Binder design review: cytochrome c from Candidatus Methylospira mobilis

Target cytochrome c, possibly a single domain of the protein: MGLFNMDMGMGMHMEGDIARGEHVAISTCAACHGRYGISSSDTIPNLAGQQAMYLYGALTAYRDKVRHVQVMTDVASKLSERDIADVTAYYAHLPDRKW

Starting minibinder, 94 residues: QLHTVKLRLRRLPGDRVRVQVRVEDPDGRANNLDEVMPVSEVAQFPPEVRAHLEELLARLRASGSGAPVERTPRLAIPLNIGPKDPVDDAAMAQ

A model of the two together, with the target as the first chain:
Amino acid sequence: MGLFNMDMGMGMHMEGDIARGEHVAISTCAACHGRYGISSSDTIPNLAGQQAMYLYGALTAYRDKVRHVQVMTDVASKLSERDIADVTAYYAHLPDRKW
Amino acid sequence: QLHTVKLRLRRLPGDRVRVQVRVEDPDGRANNLDEVMPVSEVAQFPPEVRAHLEELLARLRASGSGAPVERTPRLAIPLNIGPKDPVDDAAMAQ
């Protein structure tokens, strides 16, 4: 919740709902990135613990076809603005995996 | 102030790379990036990070293997460690 706080007056994006974001993650992202944002593949990035604004920007860039990875563009095109805010808040709040 | 920065690159099909950056902060907060991007986007990283990533990319091209390559430089890095994206990085910085 806190990463998208609008109290700065600069709010360029919606506050994310972590609980709803978990539902979005399970249904849309987890097959590749893991339910907890730790992928089982060396070729699929982990999402856990990245900053929510960065994840939000990356996902909107896929949706808007500024960035091109076909599977991610397809996934992002089906997400509402609220879905993107929620799922990025969810993954951002998870502990990362050190490497 | 200098930070220990862990950098890893793995070559992917289709002229893409997986770029992993982890900044280990003495205060215990880690800042990380883990993304798949076209090789051409490596040139858009901040100069200090970019120089090391370009060297890693050269090692990947020379080796021809699928194994990742790594470096662990000490860098003075701002919080924004990713490539410039006109939407993402500018919005966060302002």

The site consists mostly of target loops, including the stretch from S41 to Q50, R67 and the tail from D96 to W99, alongside Y54 on a helix. The binder meets it with three strands. Strands 1 and 2 reach the tail and the loop around target D42, while strand 3 runs past target P45, Q50, Y54 and R67.

All structures here are modeled, and every effect on binding is an estimate that no experiment has checked. Each design is made from and compared with the current lead, initially the starting sequence.

1. The first swap is R to Y at position 22, on strand 2, where arginine forms a salt bridge with target D96 and rests against W99 and the like-charged K98. Predicted binding is about the same, and the swap is not kept. Tyrosine retains only the W99 contact, but the binder shifts, bringing its N31 to target Q51 and its N32 to target G49 and Q50. These gains, with relief from charge repulsion, may offset the lost salt bridge.

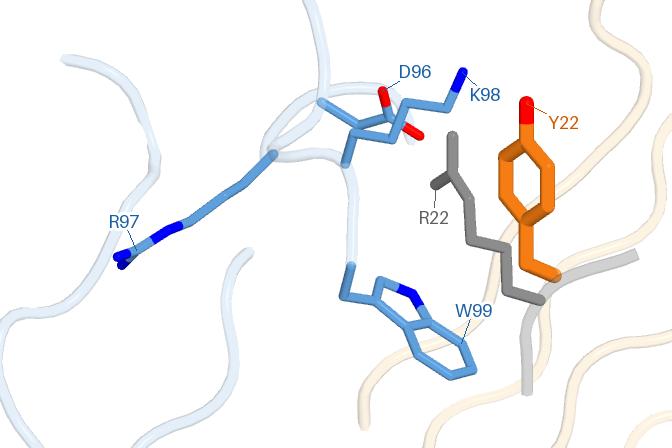
R to Y at position 22, with the old side chain in gray, the new one in orange and target D96, R97, K98 and W99 in blue. Only one of the repeated predictions is pictured each time, with dashes for its possible hydrogen bonds; the discussion ignores those that don't recur across predictions.

2. The same arginine, beside target D96, K98 and W99, undergoes the swap R to N at position 22. This design is a poorer predicted binder, so arginine stays. The model cannot place the binder reliably. Since tyrosine is tolerated, the likely problem is that asparagine gives up the salt bridge and is also too small to cover W99.

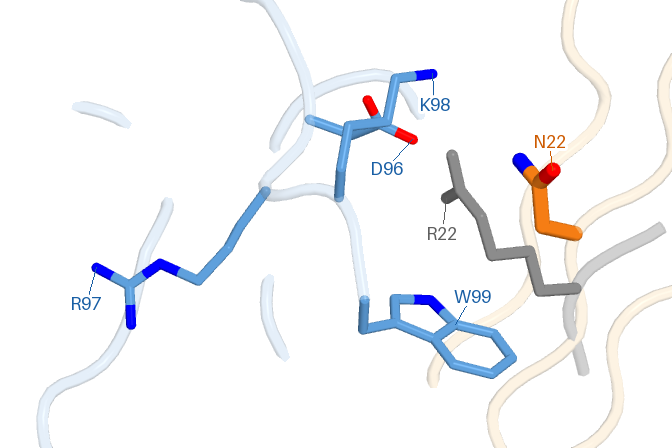
R to N at position 22, beside target D96, K98 and W99.

3. D to Q at position 88 changes a binder loop residue that has no consistent target contact. The result is an equally good predicted binder, and the current lead stands. In a shifted pose, glutamine only grazes target V66, suggesting that the charge here matters little.

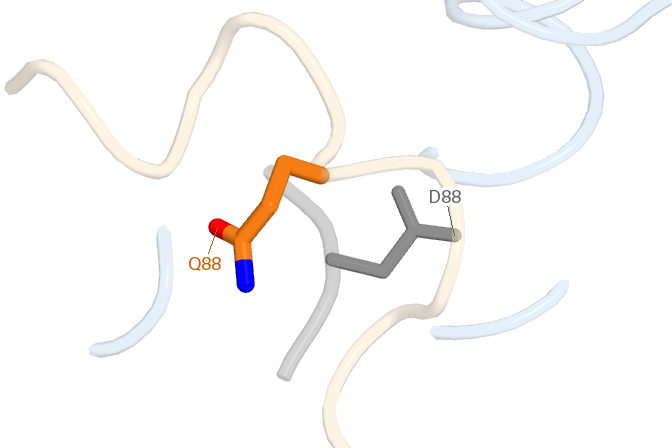
D to Q at position 88, with the old binder overlaid on the new pose and no target residue close enough to draw.

4. This design combines K to S at position 6, on strand 1, with E to K at position 35, on strand 3. Binder K6 lies against target W99 and hydrogen-bonds to its backbone; binder E35 touches and hydrogen-bonds to target Y54 and pairs with R67. Together the swaps make a far poorer predicted binder and are dropped. No dependable pose emerges. Serine probably falls short of W99, and lysine would put positive charge near R67, but the effects cannot be separated.

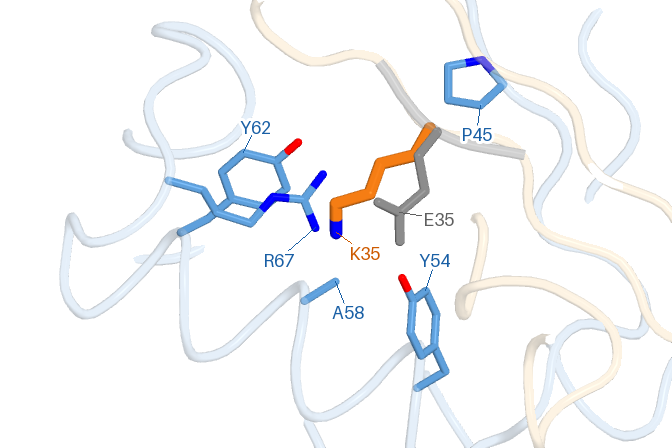
E to K at position 35, overlaid on the earlier pose near target P45, Y54, Y62 and R67.

5. On strand 3, N to D at position 32 replaces an amide that hydrogen-bonds to target D96. A poorer predicted binder results, and asparagine is retained. The new contacts are uncertain, but aspartate cannot donate that hydrogen bond and would plausibly repel D96.

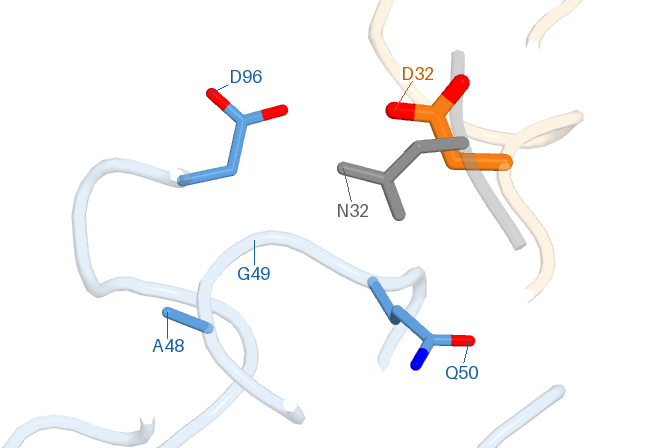
N to D at position 32, near target G49, Q50 and D96.

6. R to Y at position 29 comes with D to T at position 34, both on strand 3. Binder R29 has no regular partner, whereas D34 sits against target P45, hydrogen-bonds to the N46 backbone and uses its own backbone to bond with Q50. The design is a far poorer predicted binder and is set aside. It has no trustworthy pose. Branched, neutral threonine may fit badly against this loop, although a contribution from position 29 cannot be excluded.

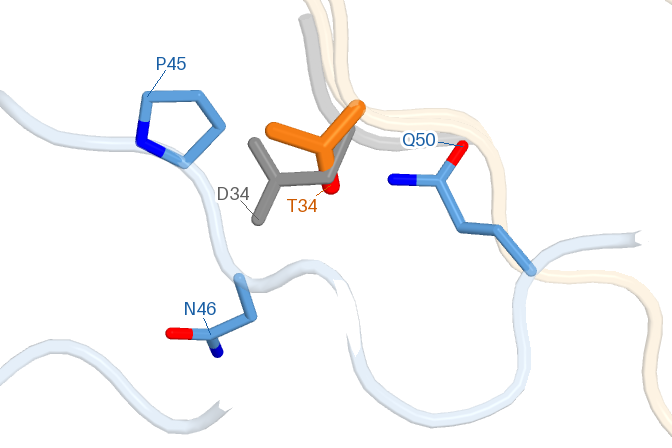
D to T at position 34, overlaid on the earlier pose beside target P45, N46 and Q50.

7. Two strand 1 swaps come together, K to S at position 6 and R to Y at position 10. Binder K6 contacts target W99, and binder R10 lies along target D42 in a salt bridge. The pair yields a much poorer predicted binder, and neither is kept. The model settles on no clear placement, perhaps because the hold on both the tail and the D42 loop weakens. Serine at position 6 also appears in design 4, but never alone, so its own cost is unknown.

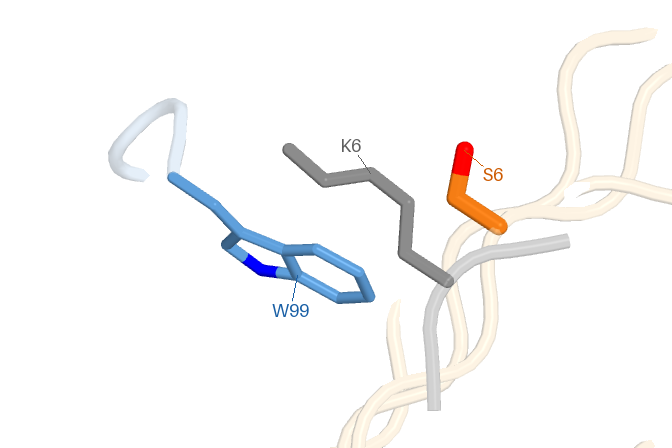
K to S at position 6, beside target W99.

8. A to R at position 30, on strand 3, is paired with M to S at position 92, in a loop. The alanine just brushes target D96, and the methionine has no persistent contact. The design is neither a better nor a poorer predicted binder, so the current lead remains. Although the pose moves, neither new residue engages the target steadily. Placing arginine near an acid evidently does not guarantee a salt bridge.

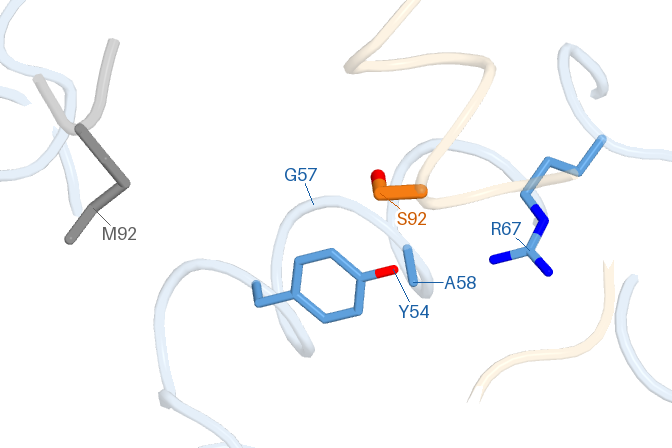
M to S at position 92, with the old binder overlaid on the new pose and target Y54, G57, A58 and R67 drawn.

9. The swaps are G to F at position 82 and K to Q at position 84, both in a binder loop. The glycine only skims target Y54, and the lysine has no steady partner. This is a better predicted binder and becomes the current lead, carrying both swaps forward. Phenylalanine settles against target Q51 and Y54, and as the pose adjusts, binder N31 gains a hydrogen bond to Q51. Binder Q84 makes no lasting contact, so the added aromatic surface is the likelier cause, though neither swap is tested alone.

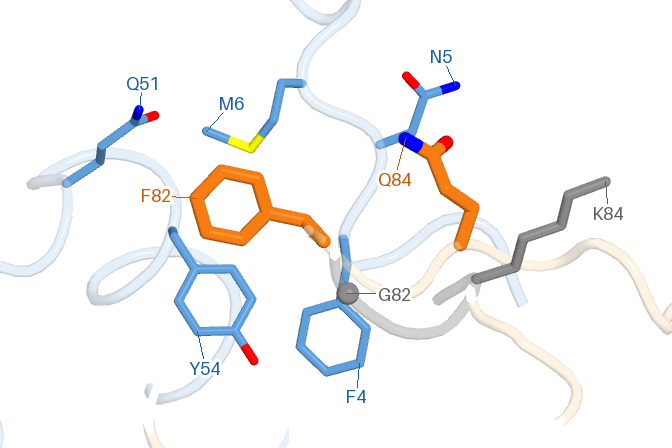
G to F at position 82 and K to Q at position 84, with target F4, N5, M6, Q51 and Y54.

10. R to W at position 29 accompanies D to S at position 34. Binder R29 still lacks a regular contact, while D34 rests on target P45 and N46 and keeps its hydrogen bonds to N46 and Q50. The outcome is a far poorer predicted binder, and both swaps are discarded. Its placement is unreliable. As in design 6, losing the aspartate's fit to the loop is the natural explanation, but both designs also remove R29.

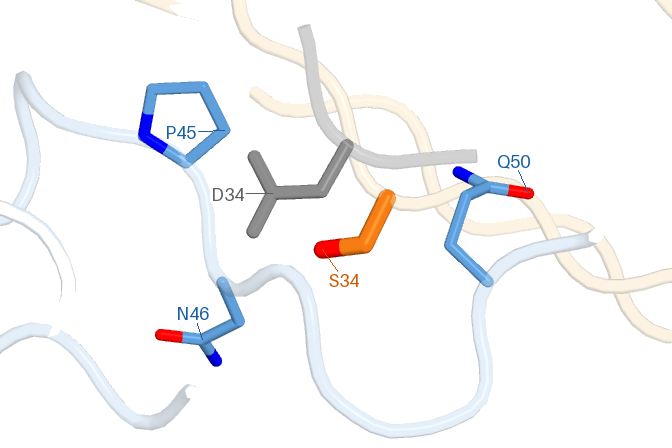
D to S at position 34, beside target P45, N46 and Q50.

11. N to L at position 32 replaces an asparagine that now touches target Q50 as well as hydrogen-bonding to D96. Predicted binding holds about level, and the swap is not adopted. With a shift in pose, leucine nestles against target G49, Q50 and D96. Packing seems able to replace the hydrogen bond, which points to negative charge as the trouble in design 5.

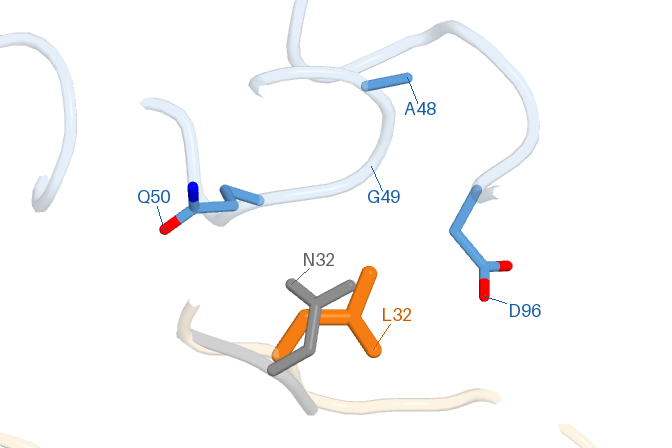
N to L at position 32, near target G49, Q50 and D96.

12. On strand 2, R to Q at position 18 changes an arginine that leans on target D42 and hydrogen-bonds to its backbone. This single swap gives a far poorer predicted binder and is not kept. The model offers no convincing pose. Glutamine can donate hydrogen bonds, but it probably lacks the reach and positive charge that suit this acidic spot.

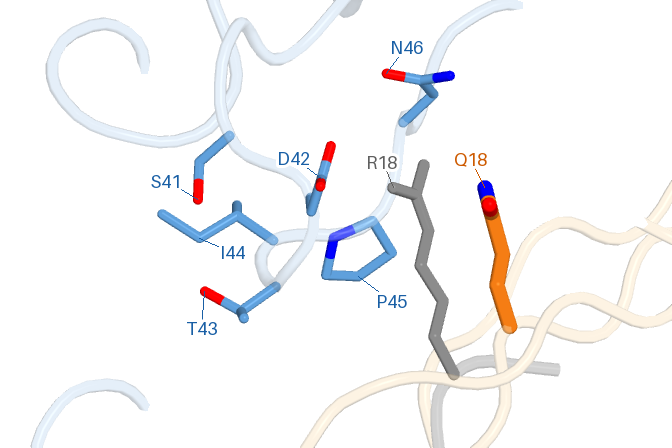
R to Q at position 18, along the target loop from S41 to N46.

13. R to F at position 18 puts an aromatic ring in place of the same arginine at target D42. It too is a far poorer predicted binder, leaving the current lead unchanged. The ring lies against target D42 and P45 but cannot make the backbone hydrogen bond. Elsewhere, binder D34 gains a hydrogen bond to target N46, and binder R22 stops packing against target K98. With design 12, this suggests that neither bulk nor polarity alone replaces arginine.

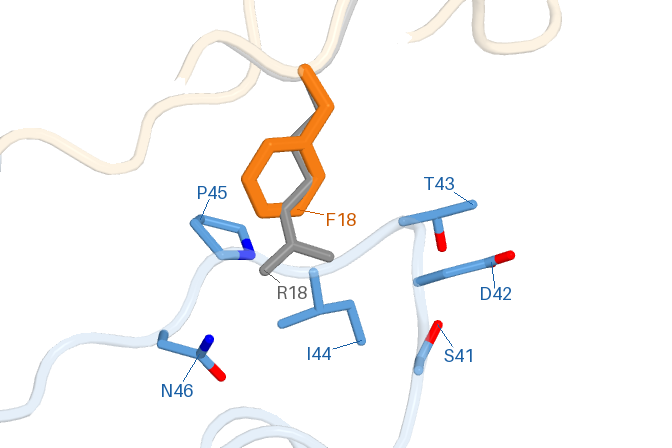
R to F at position 18, along the target loop containing D42 and P45.

14. E to D at position 35 shortens a strand 3 side chain by one carbon. In the current lead, the glutamate pairs with target R67 but no longer has its original Y54 contacts. The design is a far better predicted binder and takes over as the current lead. In the adjusted pose, aspartate keeps the salt bridge while also touching and hydrogen-bonding to target Y54. The shorter acid apparently has the spacing to serve both partners at once.

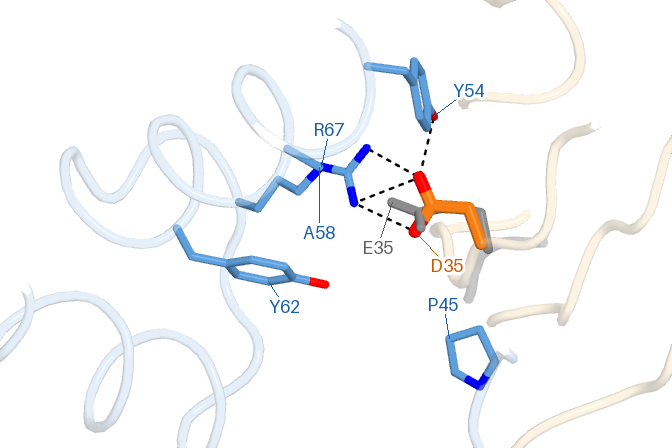
E to D at position 35, among target P45, Y54, Y62 and R67.

15. D to Q at position 89 neutralizes a binder loop residue with no stable target contact. It makes a comparable predicted binder and is not carried forward. The pose shifts, glutamine lightly meets target G57, and binder N31 packs against target Q51. These additions seem too marginal to matter.

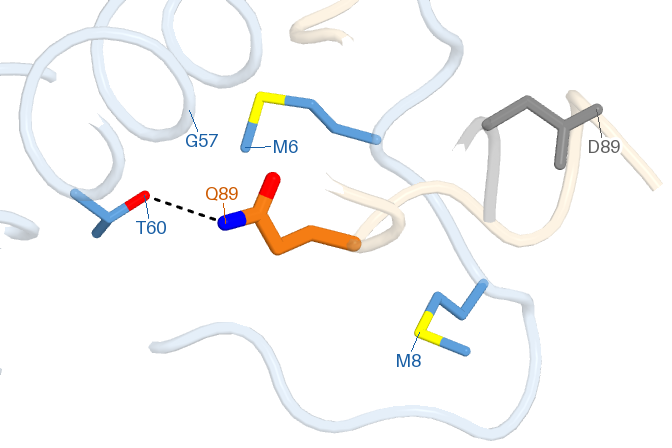
D to Q at position 89, with the old binder overlaid on the new pose near target M6, M8, G57 and T60.

16. R to N at position 16 alters a strand 2 residue in glancing contact with target V69. This design is a poorer predicted binder, so arginine stays. The pose moves and asparagine finds no steady partner, but losing so faint a contact does not explain the result.

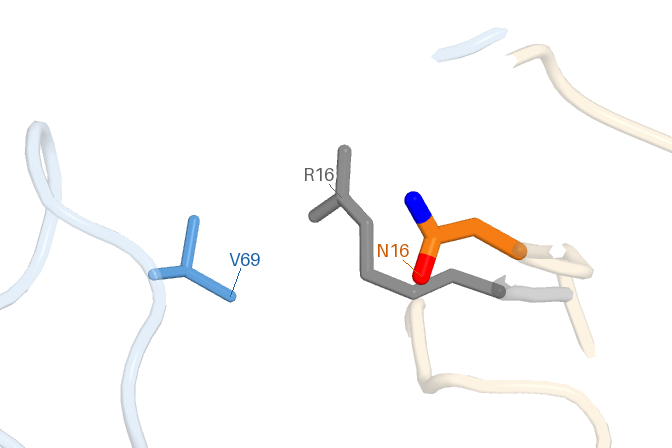
R to N at position 16, near target V69.

The best design overall is design 14, a far better predicted binder than the start, with a confidently modeled interface. It carries E to D at position 35, G to F at position 82 and K to Q at position 84.

Final sequence: QLHTVKLRLRRLPGDRVRVQVRVEDPDGRANNLDDVMPVSEVAQFPPEVRAHLEELLARLRASGSGAPVERTPRLAIPLNIFPQDPVDDAAMAQ

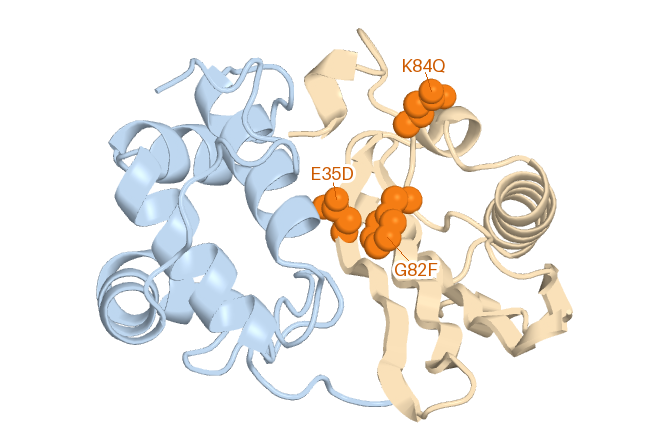
The final complex, with the target in pale blue, the binder in pale orange and the side chains that differ from the start as orange spheres.

The predictions favor a short acid at binder position 35, linking target Y54 and R67, and arginine at position 18, against the target D42 backbone. Single swaps support both choices. An aromatic ring at position 82, covering target Q51 and Y54, also appears helpful. That evidence comes from paired swaps, as does the case for keeping binder K6 at target W99, R10 at target D42 and D34 at target P45 and N46. Binder R8 and Q20 on target W99, L12 on T43, L33 on Y54, V36 on P45 and N31 at Q51 complete the modeled interface but are never varied.

Near the target's tail, the predictions favor a large side chain at binder position 22, either arginine or tyrosine, and a neutral one at 32, either asparagine or leucine. They disfavor an acid at 32, asparagine at 16 or 22, glutamine or phenylalanine at 18, and probably a positive charge at 35. The swaps tried at positions 30, 88, 89 and 92 leave predicted binding essentially unchanged.